# Editing an antibody Fv against an ArnR1-like winged helix-turn-helix domain

Target, from a Candidatus Bathyarchaeota archaeon: MAFERKFQLVKAVLLKLEKKPMRWTPLLKAMIQECGSPPRLYYTLKFLEKNGFAEKILIKDKPHWNITPKGRELLKALLFDAKN

Starting Fv: VH: QVQLTESGPGLVAPSQSLSITCTVSGFSLTSDDVHWVRQPPGKGLEWLVVILASGSTSYNSALKSRLSISKDNSKSQVFLKMNSLQTDDTAMYYCARDGPLDYWGQGTTLTVSS VL: DIELTQSPATLSVTPGDSVSLSCRASQSVFDLLHWYQQKSHESPRLLIKYAKDLESGIPSRFSGSGSGTDFTLSINSVETEDFGMYFCQQEEDYPATFGGGTKLEIK

Computed backbone of the complex, before any changes:
């Protein structure tokens, strides 16, 4: 459960970001049931950013989290594996 | 270990320009953001500018016409430039990582005086 | 620009006292508020991120509360090393403004 929770968090975050760039608070609200706490979401986002799967962008000078092309490739792989 | 180190000219005359450099180690400028913050003697902190990992920038609106920020990812350096210096630009200048600002440099003092 | 108002400007306390520092935002910053400590002649140090999340290595006597516009930093049983300046910062919107600070000093 704890280890699989980390994989589920990565997939769930990428699924939210795949739809549109998101501010921190809407993303936290969408993820709170899966992450259980703000720190878990924060460290998941830092992991994604460090590995080039997510990035911060500015839309009208407001920071948003956004999935990268590399993150979309990871998400496709994660979704394919789950089907099989 | 994460480190940030500011270097600058120390003393500059009014109307001149400032260039200060933040040299970083222990992290990549392609994965983390860098902010500049200043503090006049005996006063509070003033946020100046951020350069994001992506290279996007956002400036303090009151200073925007005088500030520019850039970076060289391969040299692990961030550059702050400020034009048209006035005596009230006298301050300690810090660079710091991310937001929340989890690592700060030791700061470099700028004095603007004739 | 979002303004942050910190109060009081100065708190004079005896070691062992418990204190609360206030930060009020001019508009909602949700939970995007961070707290920093600055001791004399030092760079600021992150204490609390996202209103309530204690930074690694910070003593548990520090805690944060609030959301929206009203935020509190609490220090349970102040120690001598806690004296100095405390700043809040919001990150809801750029410029990522700081409050004016609260000075915690020995009585």
């Amino acid at each position: 459960m704890a280890f699989e929770r980390k994989f589920q968090l990565v997939k769930a975050v990428l699924l939210k970001l795949e739809k549109k760039p998101m501010r921190w608070t809407p993303l936290l609200k969408a993820m709170i049931q899966e992450c259980g706490s703000p720190p878990r979401l924060y460290y998941t986002l830092k992991f994604l950013e460090k590995n080039g799967f997510a990035e911060k962008i500015l839309i009208k000078d407001k920071p948003h989290w956004n999935i990268t092309p590399k993150g979309r490739e990871l998400l496709k792989a994660l979704l394919f594996d789950a089907k099989n | 270990q994460v480190q940030l180190t500011e270097s600058g000219p120390g003393l500059v005359a009014p109307s001149q320009s400032l260039s200060i450099t933040c040299t970083v180690s222990g992290f990549s400028l392609t994965s983390d953001d860098v902010h500049w913050v200043r503090q006049p003697p005996g006063k509070g902190l003033e946020w100046l500018v951020v350069i994001l990992a992506s290279g996007s920038t956002s400036y303090n609106s009151a200073l925007k016409s005088r500030l520019s920020i850039s970076k060289d990812n391969s040299k692990s350096q961030v550059f702050l430039k400020m034009n048209s210096l006035q005596t009230d630009d006298t301050a300690m200048y810090y660079c710091a990582r991310d937001g929340p600002l989890d690592y700060w440099g030791q700061g470099t003092t700028l004095t603007v005086s004739s | 620009d979002i303004e942050l108002t910190q109060s009081p400007a100065t708190l004079s306390v005896t070691p062992g006292d418990s204190v609360s520092l206030s930060c009020r935002a001019s508009q909602s910053v949700f939970d995007l508020l961070h707290w920093y400590q600055q001791k004399s002649h030092e760079s600021p140090r992150l204490l609390i991120k996202y209103a309530k999340d204690l930074e690694s290595g910070i003593p548990s006597r520090f805690s944060g509360s609030g959301s929206g516009t009203d935020f509190t930093l609490s220090i349970n049983s102040v120690e001598t090393e806690d004296f100095g300046m405390y700043f809040c910062q919001q990150e809801e919107d750029y410029p990522a403004t700081f409050g004016g600070g609260t000075k915690l000093e020995i009585k």

The site spans a helical surface (W24, T25, P39, Y42, K46, E49, K50), strand residues (E55 to L58, K62, P63) and loop residues R23 and D61. Binder residues always carry VH or VL, and unprefixed residues are the target's. Numbering is sequential along each chain.

All structures and outcomes here are model predictions, with no experiment behind them. Each step edits the template, the best design so far, and is compared with it.

## Step 1: VH S58F and VH D98M

VH S58 hydrogen-bonds to D61, and VH D98 forms a salt bridge with K46. Predicted binding is far weaker after the edits, and the variant cannot be placed reliably. Both swap a polar partner of a charged residue for a hydrophobic one, so either could be responsible.

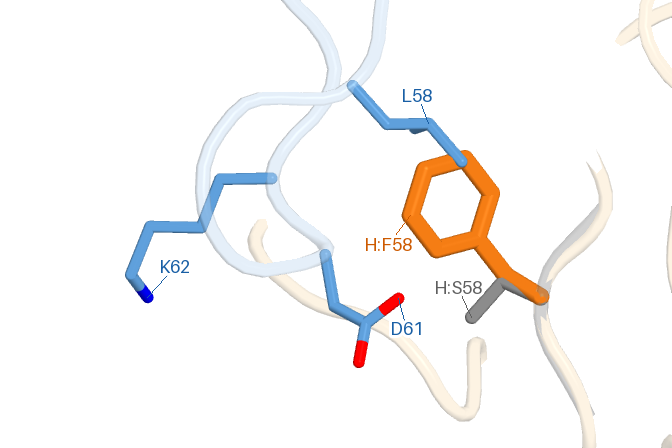
VH S58F near L58, D61 and K62, overlaid on the template's pose, with the old side chain gray, the new one orange and target residues blue. In every panel, a dashed line is a polar contact in that particular model; a bond that most other predictions lack is treated as absent in the text.

## Step 2: VL D93L and VL Y94E

In CDR-L3, VL D93 pairs with K62 while VL Y94 rests against L58 and P63. The edits are computed to be strongly unfavorable. No trustworthy pose emerges, but the chemistry looks mismatched: leucine cannot salt-bridge, and glutamate brings charge to a nonpolar patch.

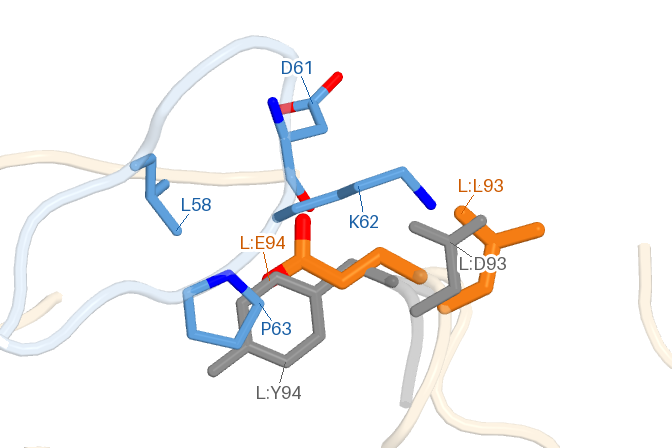
VL D93L and VL Y94E near L58, K62 and P63, overlaid on the template's pose.

## Step 3: VH D32E and VL D31Q

VH D32 bridges to K46 but lies near the like-charged E49, and VL D31 grazes L28. Predicted affinity falls. VH E32 keeps both the attraction and the repulsion, and VL Q31 only brushes W24 and L28, so the contacts offer no clear explanation.

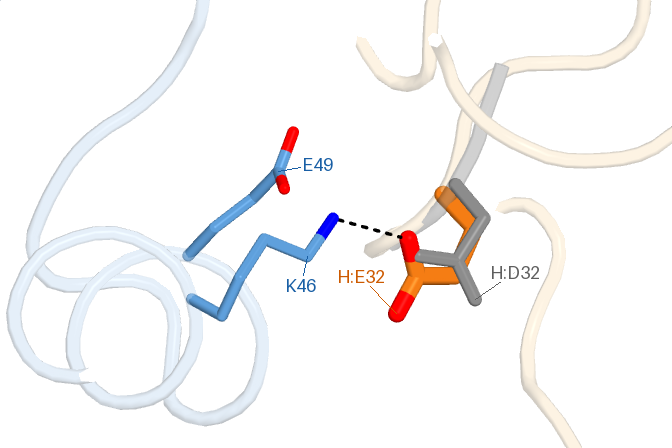
VH D32E beside K46 and E49.

## Step 4: VL F30D and VL D31F

VL F30 lies against T25, while its CDR-L1 neighbor VL D31 just reaches L28. The swap comes out behind in the prediction.

VL D30 hydrogen-bonds to W24, VL F31 meets W24, P38 and P39, and VH K64 pairs with D61. However, VH D32 loses its bridge to K46, VL Y50 leaves W24, and VL D53 leaves P39. Moving the ring apparently costs more than it gains.

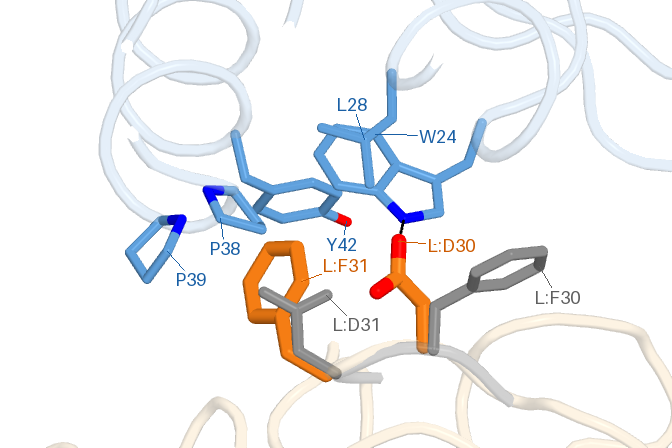
VL F30D and VL D31F near W24, P38 and P39, with the template overlaid on the new pose.

## Step 5: VH G99Y and VL Y50S

VH G99 skims K56, and VL Y50 sits against the aromatic W24 and Y42. Predicted binding is weaker. VH Y99 reaches Y43 and K46, but VL S50 rests only on P39, and VH D98 switches from K46 to K56. The new tyrosine may not make up for the lost aromatic packing.

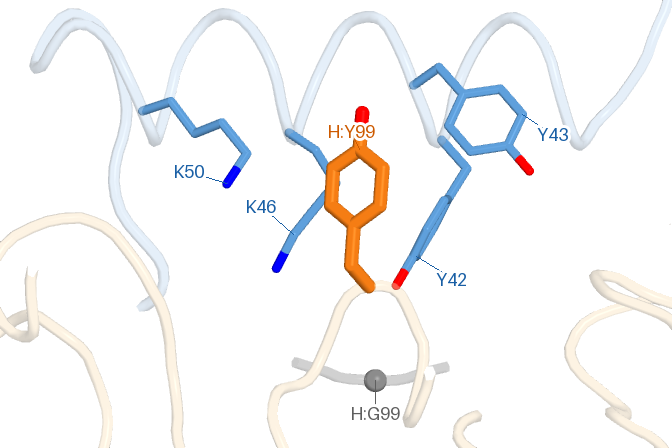
VH G99Y near Y43 and K46, with the template overlaid on the new pose.

## Step 6: VH S56I and VH T57A

In CDR-H2, VH S56 contacts L58, and VH T57 lightly touches L58 and D61. This pair is computed to be unfavorable. Isoleucine finds no partner beyond L58, and alanine loses the faint D61 contact, though neither observation clearly accounts for the drop.

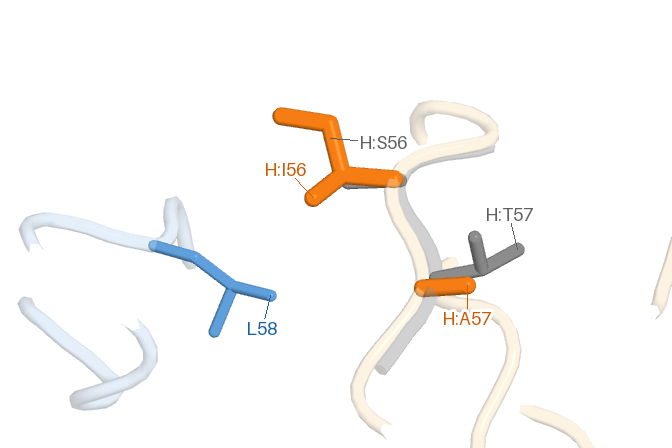
VH S56I and VH T57A beside L58.

## Step 7: VH D98E and VL Y94L

VH D98 pairs with K46, and VL Y94 covers L58 and P63. Predicted affinity falls here. VH E98 bridges to both K46 and K56, while VL L94 keeps P63 but loses L58. An extra salt bridge may be worth less than the tyrosine's broad coverage.

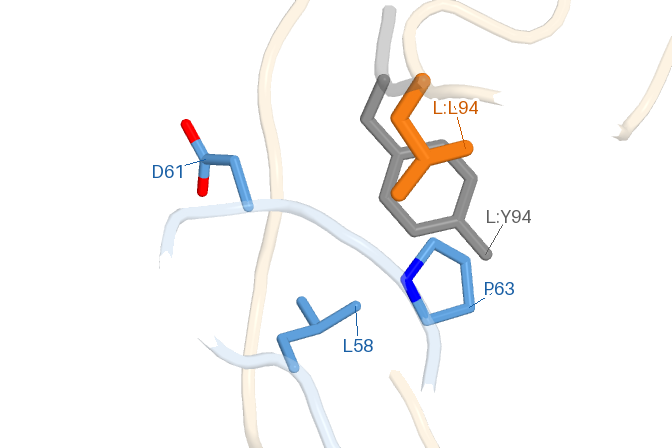
VL Y94L near L58, D61 and P63.

## Step 8: VH S31D and VH D32L

VH S31 lies against K50, and VH D32 sits between K46 and E49. Predicted binding is about the same, so the template stays.

VH D31 only grazes E49, and VH L32 has no steady contact. VL D53 trades P39 for a hydrogen bond to Y43, and VL Y50 leaves W24. Relief from E49 repulsion at VH 32 may help offset the lost salt bridge.

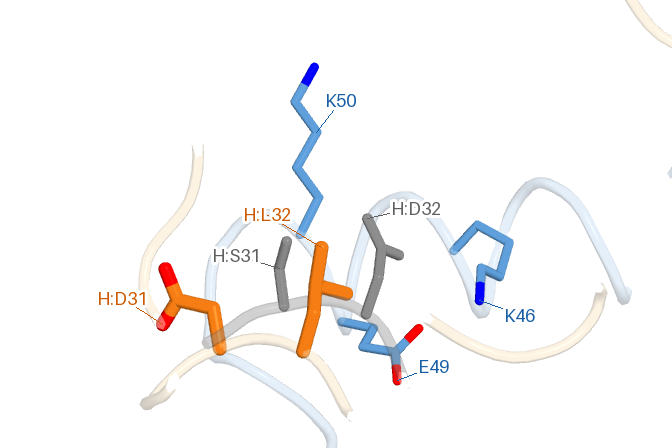
VH S31D and VH D32L near K46, E49 and K50.

## Step 9: VH D98N and VL D53S

VH D98 is salt-bridged to K46, and VL D53 lies against P39. The variant comes out far ahead in the prediction and becomes the template.

VH N98 holds K46 through a hydrogen bond, and VL S53 stays on P39. Each edit removes a charge while keeping the contact, which plausibly lowers the cost of shedding water. Their separate contributions are unknown.

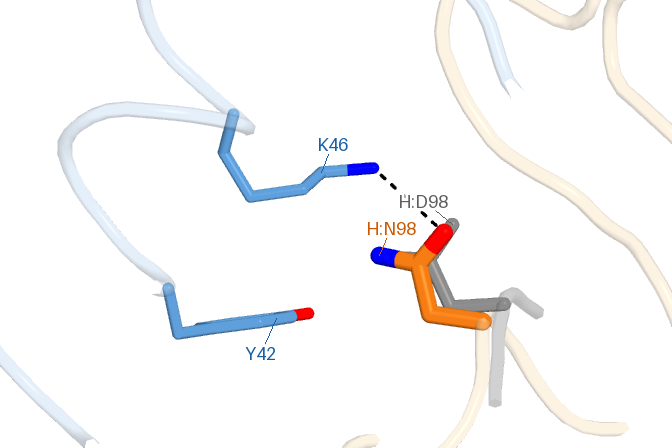
VH D98N beside Y42 and K46.

## Step 10: VH A53L and VL D31E

VH A53 just reaches E49, and in this template VL D31 hydrogen-bonds to W24 and T25. Predicted affinity falls sharply. VL E31 loses those bonds and merely brushes T25 and L28, VH L53 presses against the charged E49, and VH S31 loses a backbone hydrogen bond to K46. Polar contacts seem to go without useful compensation.

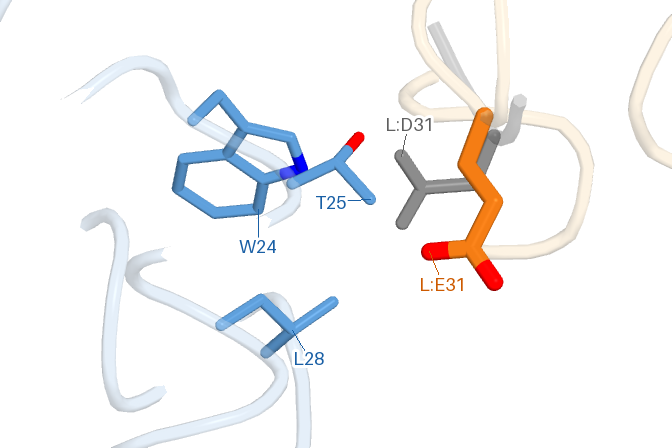
VL D31E near W24, T25 and L28.

## Step 11: VH D33F and VH T57N

VH D33 forms a salt bridge with K56 despite the nearby E49, and VH T57 skims L58. Predicted binding is much weaker, with no dependable pose. Replacing the partner of K56 with a bulky ring is the likelier cause, although it is not isolated.

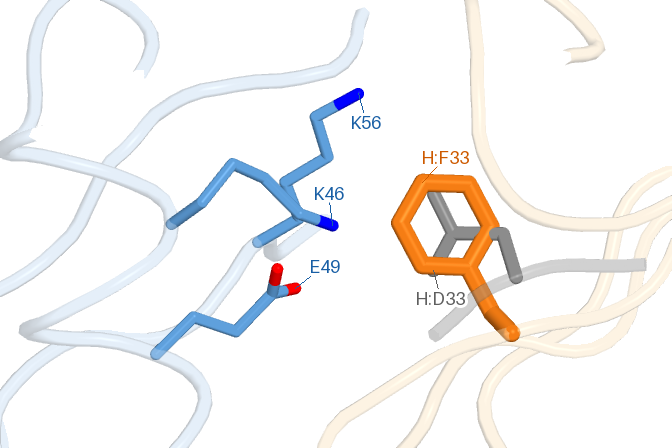
VH D33F near K46, E49 and K56.

## Step 12: VH S54A and VL Y94P

VH S54 lightly touches E55 and K56, and VL Y94 covers L58 and P63. The result comes out behind in the prediction. VH A54 keeps the same faint contacts, while VL P94 rests against D61 instead of its old partners. As in step 7, lost tyrosine packing is a plausible cost.

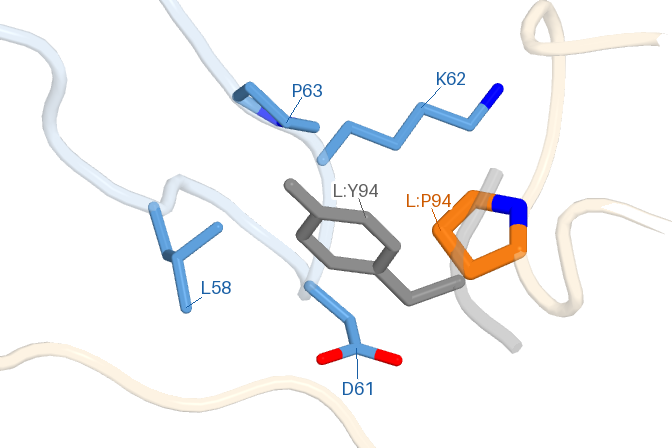
VL Y94P near L58, D61 and P63.

## Step 13: VH S54R and VL D31L

VH S54 sits at the edge of E55 and K56, while VL D31 hydrogen-bonds to W24 and T25. Predicted affinity rises, and both edits enter the template.

VH R54 salt-bridges to E55 and lies along it and I57. VL L31 only grazes L28 and P38, but VL F30 gains L28 and K29, and VL Y50 gains P39. The new charge pair and added packing probably outweigh the lost hydrogen bonds.

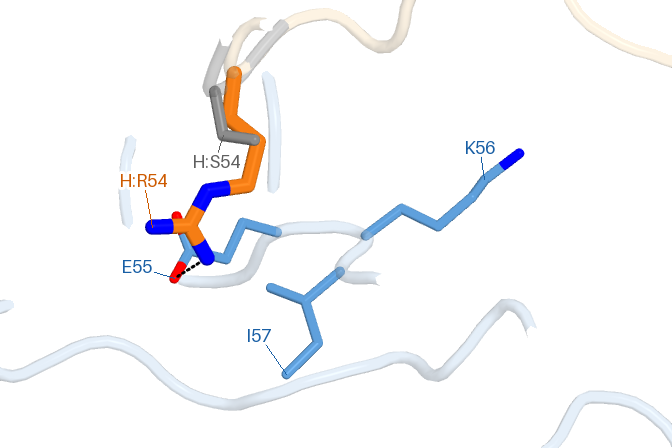
VH S54R beside E55, K56 and I57.

## Step 14: VH R54S and VL E91G

VH R54 engages E55 and I57, whereas VL E91 has no steady target contact. The edits are computed to be unfavorable. VH S54 only brushes K56, VH L52 loses I57, and VL G91 makes no lasting contact. This supports a role for the arginine, though glycine could also loosen CDR-L3.

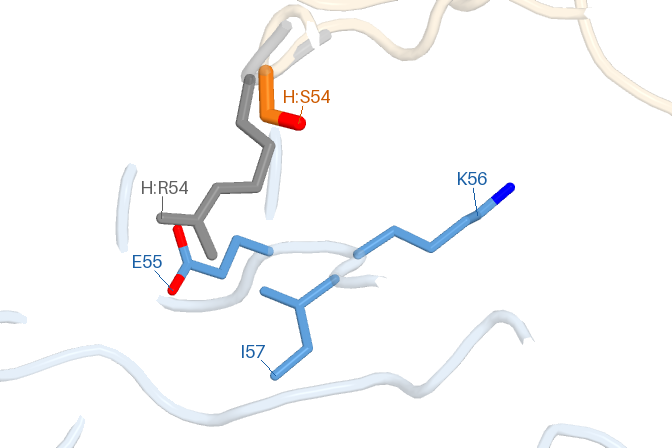
VH R54S beside E55, K56 and I57.

## Step 15: VL L31P and VL Y50T

VL L31 grazes L28 and P38, and VL Y50 spreads over P38, P39 and Y42. Predicted affinity falls steeply.

VL P31 meets W24 and P38, while VL T50 keeps Y42 and hydrogen-bonds to Y43. Other contacts appear, including a bridge from VL E91 to K56, but VH S31 loses K46 and K50, and VH D32 loses its bridge to K46. The Fv seems to shift at the expense of CDR-H1.

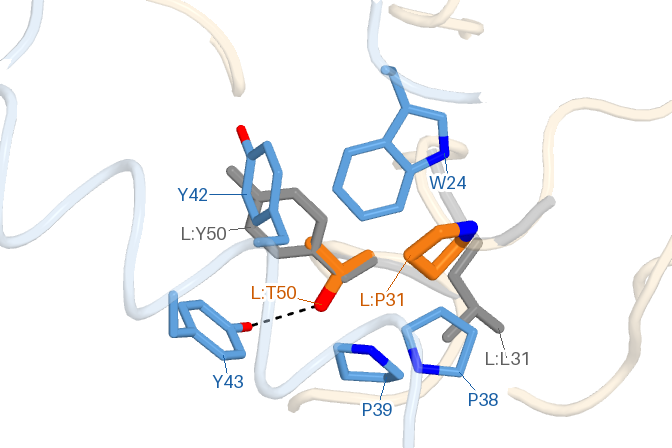
VL L31P and VL Y50T near W24, P38, Y42 and Y43, with the template overlaid on the new pose.

## Step 16: VH L52S and VL L31D

VH L52 lies across K56, I57 and L58, and VL L31 skims L28 and P38. Predicted binding is far weaker, and the pose is uncertain. Earlier templates tolerate VL D31, so suspicion falls mainly on the loss of VH L52's nonpolar surface.

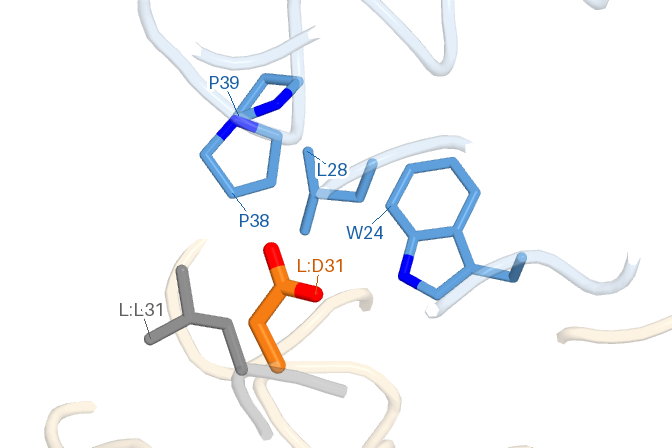
VL L31D near W24, L28, P38 and P39.

## Step 17: VH L52T and VH T57A

VH L52 covers the strand from K56 to L58, while VH T57 brushes L58 and D61. The variant comes out far behind in the prediction and cannot be placed reliably. VH T57A leaves a pose intact in step 6, which suggests that threonine is too short or polar to replace the leucine.

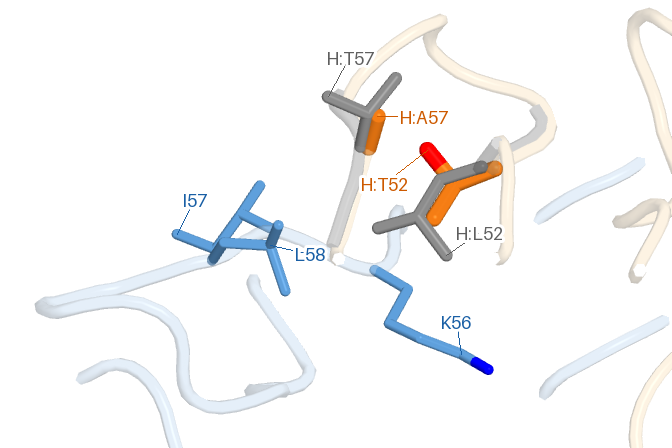
VH L52T and VH T57A near K56, I57 and L58, overlaid on the template's pose.

## Step 18: VH G99D and VL L32N

VH G99 just reaches Y42, and VL L32 lies against W24. The pair is computed to be favorable and is carried forward. VL N32 keeps the W24 contact, and VH D99 lightly touches Y42 and K56. Attraction to that lysine might help, but the contacts do not really explain the gain.

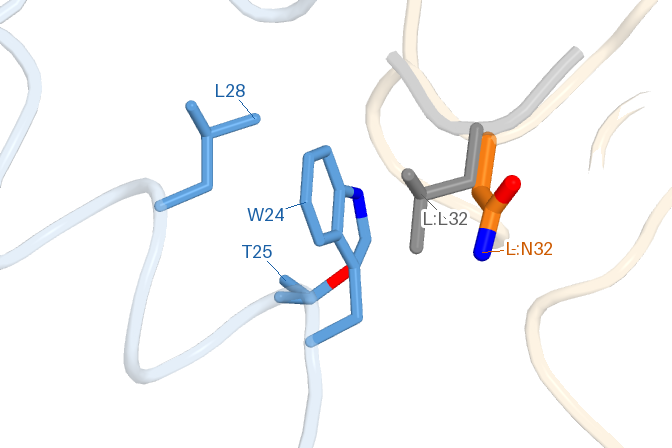
VL L32N near W24, T25 and L28.

## The resulting design

The step 18 variant is the best overall, with a confidently modelled interface and much stronger predicted binding than the start. It carries VH S54R, VH D98N, VH G99D, VL D31L, VL L32N and VL D53S.

Final Fv: VH: QVQLTESGPGLVAPSQSLSITCTVSGFSLTSDDVHWVRQPPGKGLEWLVVILARGSTSYNSALKSRLSISKDNSKSQVFLKMNSLQTDDTAMYYCARNDPLDYWGQGTTLTVSS VL: DIELTQSPATLSVTPGDSVSLSCRASQSVFLNLHWYQQKSHESPRLLIKYAKSLESGIPSRFSGSGSGTDFTLSINSVETEDFGMYFCQQEEDYPATFGGGTKLEIK

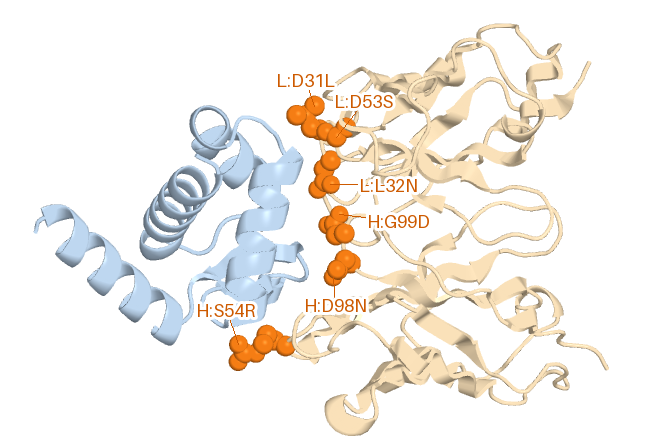
The final complex, with the target pale blue, the binder pale orange and side chains that differ from the start as orange spheres.

## What this target wants

Because the edits come in pairs, preferences at single positions are inferences. The predictions favor broad hydrophobic or aromatic coverage: VH L52 across K56 to L58, VL Y94 over L58 and P63, VL Y50 over W24, P38, P39 and Y42, and VL F30 against T25, L28 and K29.

Around these, they favor matched charges: VH D33 for K56, VH R54 for E55, and VL E92 and VL D93 for R23 and K62. Neutral polar side chains suit VH 58 at D61, VH 98 at K46 and VL 53 at P39. The VH D32 bridge to K46 appears more negotiable.

The predictions argue against shrinking the hydrophobic anchors, replacing polar partners at VH 33, VH 58 or VL 93 with nonpolar groups, and gaining new contacts at the cost of established ones.